# A nanobody against a Coprococcus YopX domain protein

The site on this YopX protein domain-containing protein from Coprococcus posed a mixed chemical problem. Aromatic and aliphatic side chains lay among charged groups, across helices, strands and loops, so a binder had to cover greasy surface without stranding polar atoms. Every structure and binding verdict here came from computation, and none from experiment.

Target sequence: MREILFKAKRESNRKWVEGYYYKENFLTGKSVQHFIRGKDDTDYVVCGETVSQYTGFQDRSDNPIFENDILSVETTSDNGVEKREYIVYFGKSGQWYTVSNDADRDNVLLSTLLHKRAIFLKVTGNTFDEAEKMAHEWLMNFSDKHKLYSAK

Starting nanobody: QVQLQESGGGLVQAGGSLRLSCTVSGRTFSISTLGWFRQAAGKGREFVAAMRWFDGKTYHTDSVKGRFTISKDSAKNTMYLQMNSLKPEDTAVYYCAHGEHPGFIYDPGFYANWGQGTQVTVSS

Modelled complex:
């Protein structure tokens, strides 16, 4: 039986937690809270936008591949080693797809990508982690600018 | 390096329509999400709508759903915001924003690149 699994970022510390996803309506209002029940039987409050489904596929190191994960793929060609990054997403057709940020490439089924002759194929990141990294870089630039201004 | 240019703002009477454009220059397919935000006088930037470029998935805030439609022209590298049934409370500076891999669609703090903004004024 294929494992049914989710991951999401905890609201408290922005760290990933894996487990069973559920949501609850809070009171009779319109607020919704999102939860992951971990393997430790703890219910974690999570950021609903980050809720990511396990695809049922693994990379070549047996790491589970989740929705919004970044796959790094290295292949050999006539021009040497070619490196590409792919984002995993759920397509309108009901299948798992990948998209590269290469202008000349269409989307590719995740299953097709995993069967490529590659010397490296591994989960190396996630789009939510990249978004937080970009936001952190803006904060550091802002803080440095304020420090320089304040000292002068 | 991604640069954004908005156009199409202006003055319009309540009930009228405008179409905003956001033209993107820089790396093709480096754009994962393009969003529209607006800022009324004395307020913070508010999410309006966004599109995930590679699959066309769209997002709208509740107050504009059914009135505003986001679309794209991939050949021109341009995103559009069609605004119908405009109300005086839609008056704001409208900004186009870009996030390479934005995990947080609704939060302006997760968009790295911004246009200069275009004024939309809706008179009663």
């Amino acid at each position: 039986m294929r494992e049914i699994l989710f991951k999401a970022k905890r609201e408290s510390n922005r760290k990933w937690v894996e487990g069973y996803y559920y949501k609850e309506n809070f009171l009779t209002g319109k607020s919704v809270q999102h939860f992951i029940r971990g393997k430790d039987d703890t219910d974690y409050v999570v950021c609903g936008e980050t809720v990511s489904q396990y695809t049922g596929f693994q990379d070549r190191s047996d790491n589970p591949i989740f929705e919004n994960d970044i796959l790094s793929v290295e292949t050999t060609s006539d021009n040497g080693v070619e490196k590409r990054e792919y984002i995993v997403y759920f397509g309108k057709s009901g299948q798992w797809y990948t998209v590269s940020n290469d202008a000349d490439r269409d989307n590719v089924l995740l299953s097709t990508l995993l069967h490529k002759r590659a010397i490296f194929l591994k989960v190396t990141g996630n789009t939510f982690d990249e978004a937080e990294k970009m936001a952190h870089e803006w904060l550091m630039n802002f803080s440095d600018k304020h420090k320089l201004y304040s000292a002068k | 390096q991604v640069q954004l240019q908005e156009s199409g703002g202006g003055l319009v009477q309540a009930g009228g329509s405008l179409r905003l454009s956001c033209t993107v220059s820089g790396r093709t397919f480096s754009i994962s999400t393009l969003g529209w935000f607006r800022q009324a006088a004395g307020k913070g930037r508010e999410f309006v709508a966004a599109m995930r470029w590679f699959d066309g998935k769209t997002y709208h805030t509740d107050s504009v759903k059914g009135r505003f439609t986001i679309s794209k022209d991939s050949a021109k590298n341009t995103m559009y915001l069609q605004m119908n049934s405009l109300k005086p409370e839609d008056t704001a500076v409208y900004y186009c924003a870009h996030g390479e891999h934005p995990g947080f669609i609704y939060d302006p703090g997760f968009y790295a690149n911004w246009g200069q903004g275009t004024q939309v004024t809706v008179s009663s």

Residues are numbered sequentially along each chain, without an antibody numbering scheme. Each mutant carried two replacements in the nanobody and was compared with the baseline, the best design up to that point.

## Phe29Ile and Gly103Arg

In CDR1, Phe29 grazed the target's Ala103 and Asp104, while Gly103 in CDR3 brushed its Glu49, Phe128 and Ala131. The mutant came out behind in the prediction. It could not be placed reliably, so its contacts were unknown. Arginine may have been too bulky for the glycine's space.

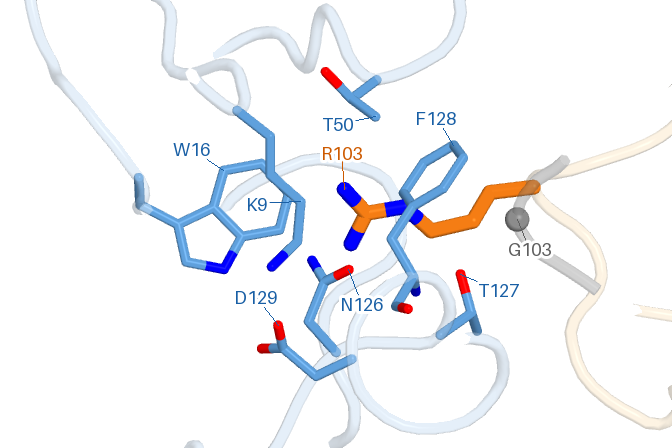
Gly103Arg overlaid on the earlier pose near target Thr50, Thr127 and Phe128, with the old side chain gray, the new one orange and target residues blue. Only one of the repeated predictions is pictured each time, with dashes for its possible hydrogen bonds; the text counts only contacts that most of the models share.

## Ser32Leu and Pro102Arg

Neither Ser32 in CDR1 nor Pro102 in CDR3 touched the target consistently. Predicted affinity was far lower, and no dependable binding mode emerged. The contacts offered no explanation, though larger side chains might have disturbed the loops.

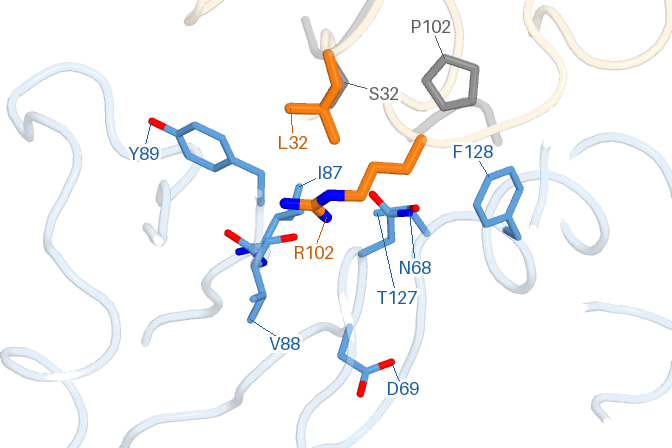
Ser32Leu and Pro102Arg overlaid on the earlier pose near target Ile87, Tyr89 and Thr127.

## Asp55Gly and Phe110Pro

Asp55 in CDR2 lightly touched target Tyr89 and Lys92, and Phe110 in CDR3 lay against the helical Ala131, Glu132 and Ala135. The pair was computed to be unfavorable, with an uncertain pose. Losing the aromatic cover over that helix was one plausible cause.

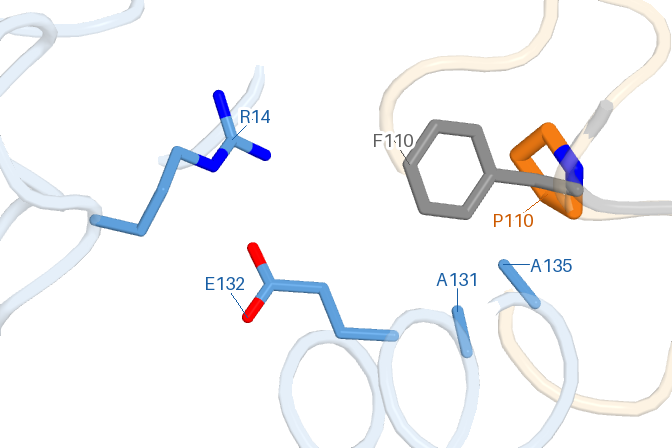
Phe110Pro overlaid on the earlier pose beside target Ala131, Glu132 and Ala135.

## Gly99Ser and Phe104Tyr

Within CDR3, Gly99 had no regular partner, whereas Phe104 sat among target Arg14, Glu49, Thr50, Phe128 and Glu132. This mutant came out ahead in the prediction and became the baseline.

Tyr104 kept most of that packing, added Ala131, and formed a hydrogen bond to Glu132 and a backbone hydrogen bond with Glu49. A hydroxyl probably suited the pocket's charged rim. Ser99 remained off the interface, although an indirect contribution was possible.

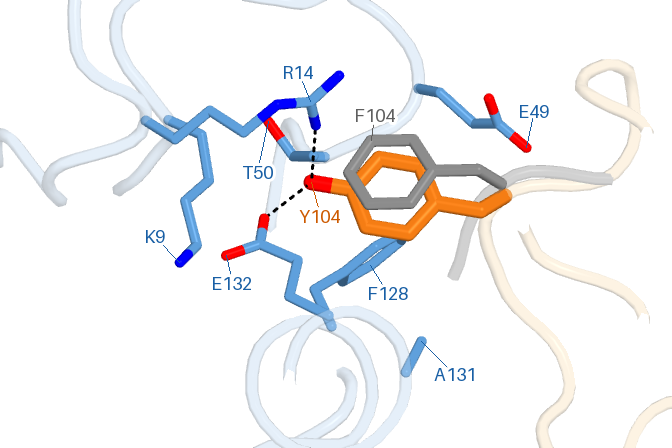
Phe104Tyr among target Arg14, Glu49, Thr50, Phe128 and Glu132.

## Tyr104Ser and Ala112Val

Tyr104 occupied the pocket just described, and Ala112, late in CDR3, skimmed target Trp138. The prediction put the mutant far behind and gave no trustworthy pose. Serine retained a hydroxyl but presumably could neither fill the pocket nor reach Glu132. The valine's share was unknown.

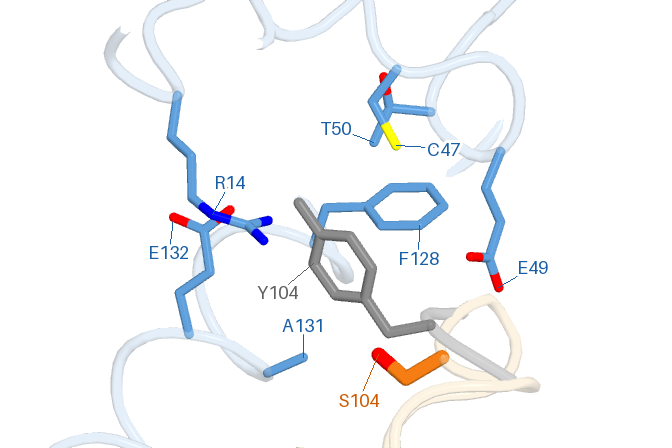
Tyr104Ser overlaid on the earlier pose amid target Glu49, Thr50, Phe128 and Glu132.

## Ile105Val and Ala112Pro

Ile105 in CDR3 made a backbone hydrogen bond with target Glu49, and Ala112 still only skimmed Trp138. Predicted affinity was higher, and both replacements were carried forward.

Val105 kept the bond, Pro112 found no consistent partner, and the nanobody's His101 lost contact with target Ala131. These contacts did not explain the gain, though proline may have stiffened the loop.

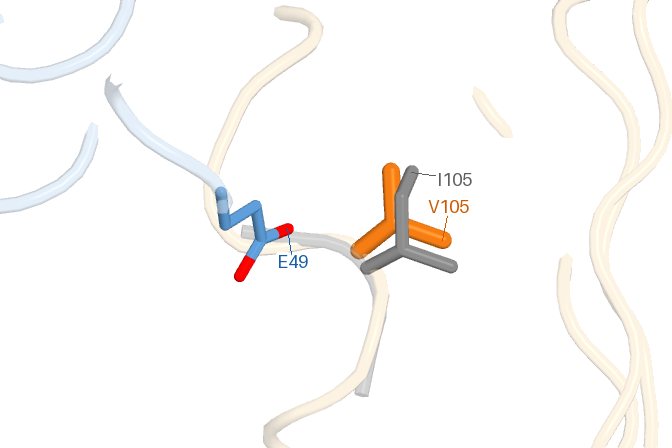
Ile105Val beside target Glu49.

## Leu34Met and Pro102Ser

Leu34 in CDR1 had no persistent target contact. Pro102 by now rested against target Ile87 and Thr127, with a backbone hydrogen bond to the latter. The pair was computed to be favorable and entered the baseline.

Ser102 hydrogen-bonded to Thr127, while Met34 stayed off the interface. CDR1 also gained contacts: Phe29 met target Asn101, Ser30 formed a backbone hydrogen bond with it, and Ile31 reached target Ser100. Serine plausibly suited its polar neighbor, but methionine could have helped by repositioning CDR1.

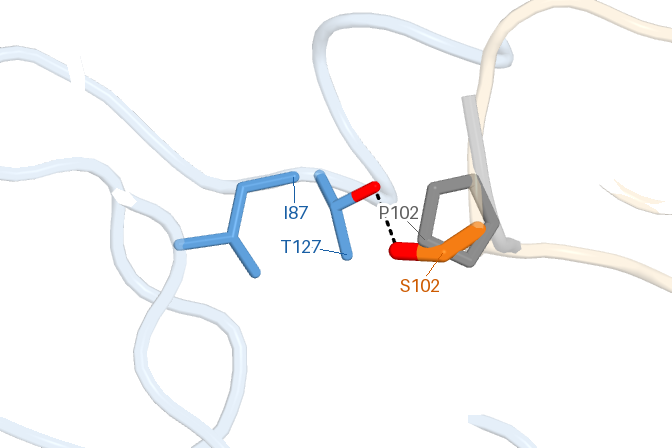
Pro102Ser next to target Ile87 and Thr127.

## Ile31Phe and Trp53Leu

Ile31 nestled against target Ile87, Val99, Ser100 and Asn101, with a backbone hydrogen bond to Asn101. Trp53 in CDR2 made no regular contact. Predicted affinity was lower.

Phe31 touched only Ile87 and Asn101, and Leu53 remained unengaged. Ser30 traded its Asn101 bond for one to the backbone of target Asp102, and the nanobody's Ser102 lost its bond to Thr127. The larger ring may have displaced the loops.

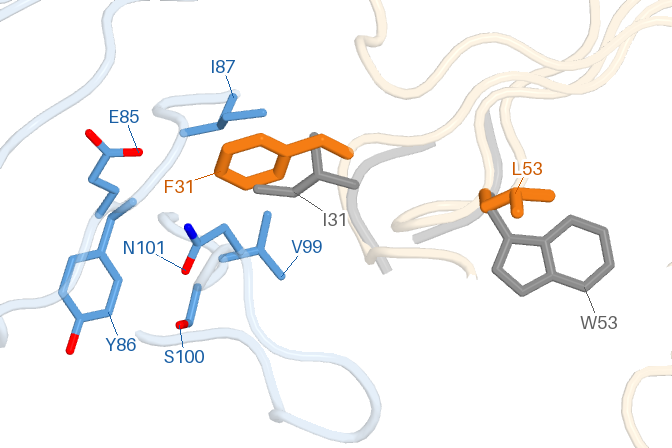
Ile31Phe and Trp53Leu, with target Ile87, Val99, Ser100 and Asn101.

## Ile31Phe and Tyr106Phe

Ile31 held the same patch, and Tyr106 in CDR3 leaned on target Glu49. The combination fell behind in the prediction.

This time Phe31 kept the isoleucine's contacts and added target Tyr86, while Phe106 still met Glu49. Ser30 gained a bond to the target's Ser100 backbone, but the hydrogen bonds from Asp55 to target Lys92 and from Ser102 to Thr127 disappeared. Extra local packing apparently did not compensate.

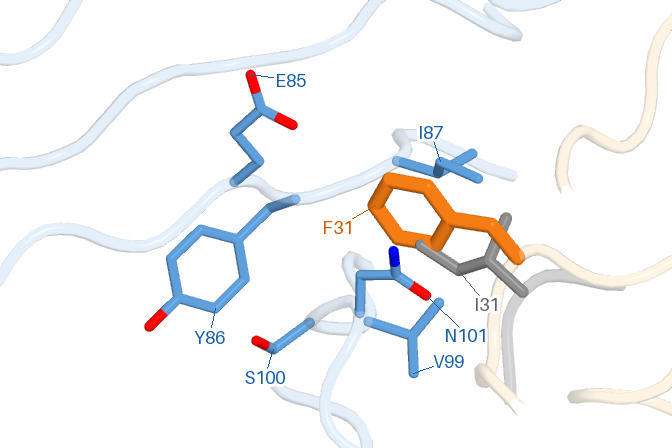
Ile31Phe among target Tyr86, Ile87, Val99 and Asn101.

## Ile31Phe and Glu100Arg

Here the replacement of Ile31, on its Ile87 and Val99 patch, accompanied a charge reversal at Glu100, a CDR3 residue that grazed target Met134. The result was computed to be strongly unfavorable.

Arg100 settled against Met134, and Phe31 reached Tyr86 but left Ser100. Pro112 gained a backbone hydrogen bond with Trp138, yet the Asp55 and Ser102 bonds vanished again. The larger drop suggested an added cost from arginine, though the contacts did not show why.

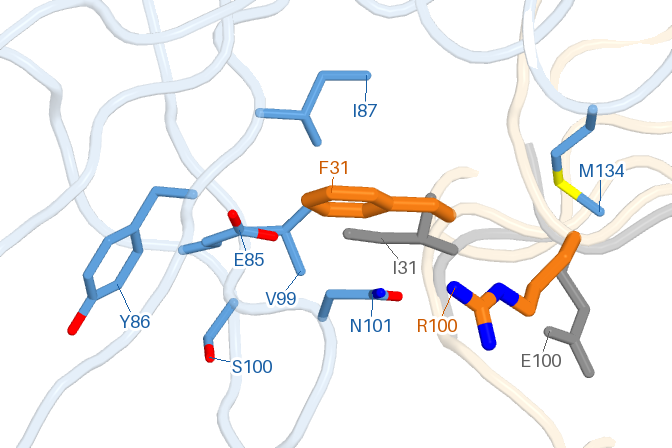
Ile31Phe and Glu100Arg, with target Tyr86, Ile87, Val99 and Met134.

## Tyr104Phe and Val105Ile

In this baseline Tyr104 hydrogen-bonded to both target Arg14 and Glu132, and Val105 held its backbone bond with Glu49. With both starting residues restored, predicted affinity was much lower.

Phe104 preserved the packing but formed neither hydrogen bond, while Ile105 kept the Glu49 bond. The Ser102 bond and His101's renewed contact with Ala131 were also lost. Together with Phe104Tyr, this pointed to the hydroxyl, without isolating it.

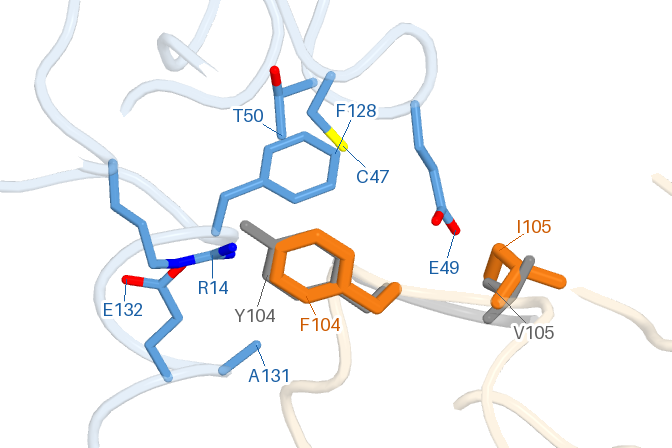
Tyr104Phe and Val105Ile, with target Arg14, Glu49, Phe128 and Glu132.

## Phe54Val and Phe110Tyr

Phe54 in CDR2 covered the target's strand residues Tyr89 and Val99, and Phe110 covered Ala131, Glu132 and Ala135. The mutant finished far behind in the prediction.

Both new residues kept those partners, and Tyr110 added a hydrogen bond to Arg14. However, Ile31 lost its bond to Asn101, Ser102 its bond to Thr127, and His101 its Ala131 contact. Valine may have covered too little surface, or the new hydroxyl may have pulled CDR3 out of position.

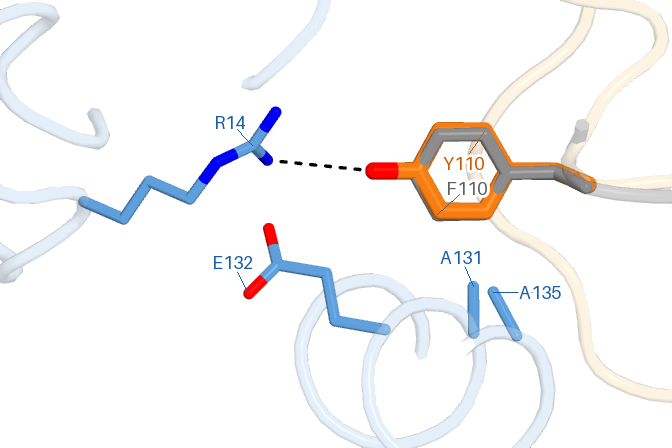
Phe110Tyr beside target Arg14, Ala131, Glu132 and Ala135.

## Tyr111His and Pro112Val

In CDR3, Tyr111 brushed target Trp138, and Pro112 now rested against it. These replacements were computed to be highly unfavorable.

Val112 still touched Trp138, but His111 did not, and the pose shifted. Phe29 and Ser30 lost target Asn101, and Ile31 lost Val99. The original pair may have helped orient the whole nanobody.

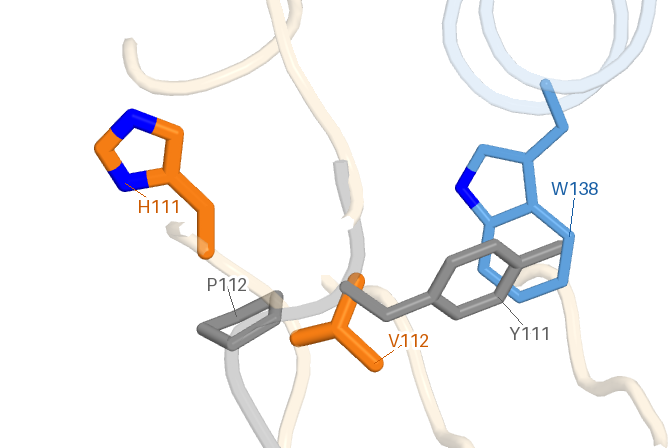
Tyr111His and Pro112Val near target Trp138, with the old binder overlaid on the new pose.

## Gly103Val and Val105Tyr

Both residues made backbone hydrogen bonds, Gly103 with target Thr127 and Val105 with Glu49. Predicted affinity dropped sharply.

Both bonds were lost: Val103 instead pressed against Thr127 and Phe128, and Tyr105 had no lasting contact. Ser30, Ile31 and Asp55 also lost their backbone bonds, although Ser30 found another partner in target Ser100. Added bulk probably prevented the close approach of the CDR3 main chain.

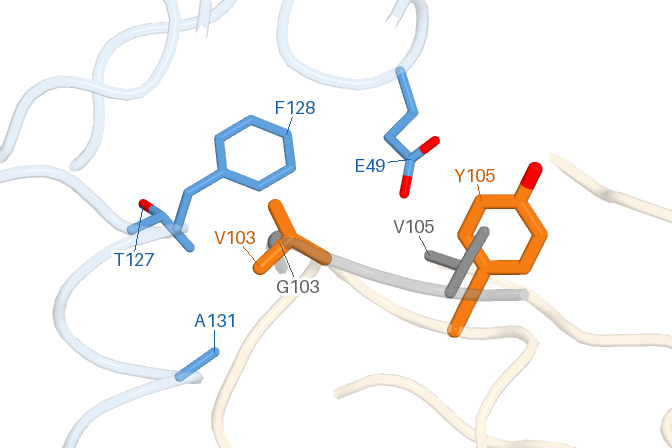
Gly103Val and Val105Tyr, with target Glu49, Thr127, Phe128 and Ala131.

## Ile31Leu and Ser102Pro

Ile31 contacted target Ile87 and Val99 through Asn101, and Ser102 hydrogen-bonded to Thr127. The mutant came out behind in the prediction.

Leu31 lost Ser100 and the backbone bond with Asn101, while Pro102 touched Ile87 and Thr127 without hydrogen bonding. Phe29 and Ser30 also let go of Asn101. This largely undid the CDR1 contacts that had accompanied Pro102Ser, hinting that the two loops were coupled.

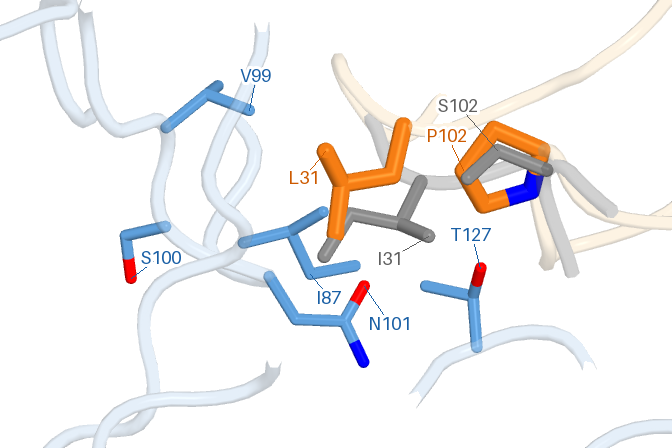
Ile31Leu and Ser102Pro, with target Ile87, Val99, Asn101 and Thr127.

## The final design and what the target wants

The best design carried Leu34Met, Gly99Ser, Pro102Ser, Phe104Tyr, Ile105Val and Ala112Pro. It came out far ahead of the start in the prediction, with a confidently modelled interface.

Final nanobody: QVQLQESGGGLVQAGGSLRLSCTVSGRTFSISTMGWFRQAAGKGREFVAAMRWFDGKTYHTDSVKGRFTISKDSAKNTMYLQMNSLKPEDTAVYYCAHSEHSGYVYDPGFYPNWGQGTQVTVSS

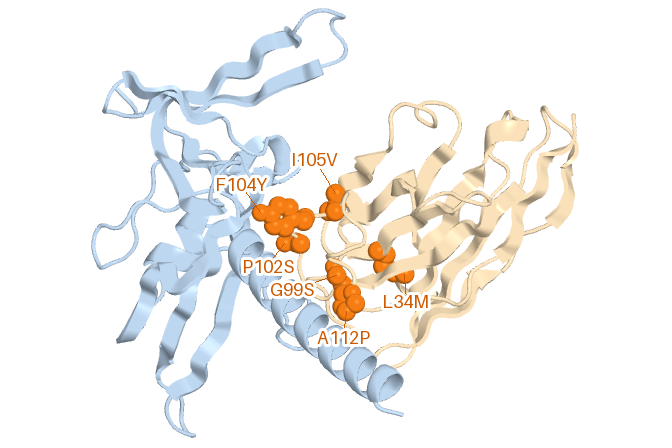
The final complex, with the target pale blue, the nanobody pale orange and side chains that differ from the start as orange spheres.

Because replacements came in pairs, each positional preference remained an inference. The predictions favored a CDR3 anchored by Tyr104, with its ring against target Thr50 and Phe128 and its polar end reaching Arg14 and Glu132. Around it they favored small residues that allowed hydrogen bonding: Ser102 and Gly103 with target Thr127, and Val105 with Glu49.

Nonpolar side chains suited the flanks, with Phe110 over the target's Ala131 and Ala135, Pro112 against Trp138, and Phe54 on Tyr89 and Val99. Branched Ile31 fitted against Ile87 and Val99, joining Ser30 in backbone bonds with target Asn101.

The predictions disfavored mutants that put bulk at nanobody positions 31, 103 or 105, placed arginine at 100, 102 or 103, or stripped the ring or hydroxyl from 104. Above all, they favored preserving the hydrogen bonds spread across the three loops, since a new local contact repeatedly failed to make up for their loss.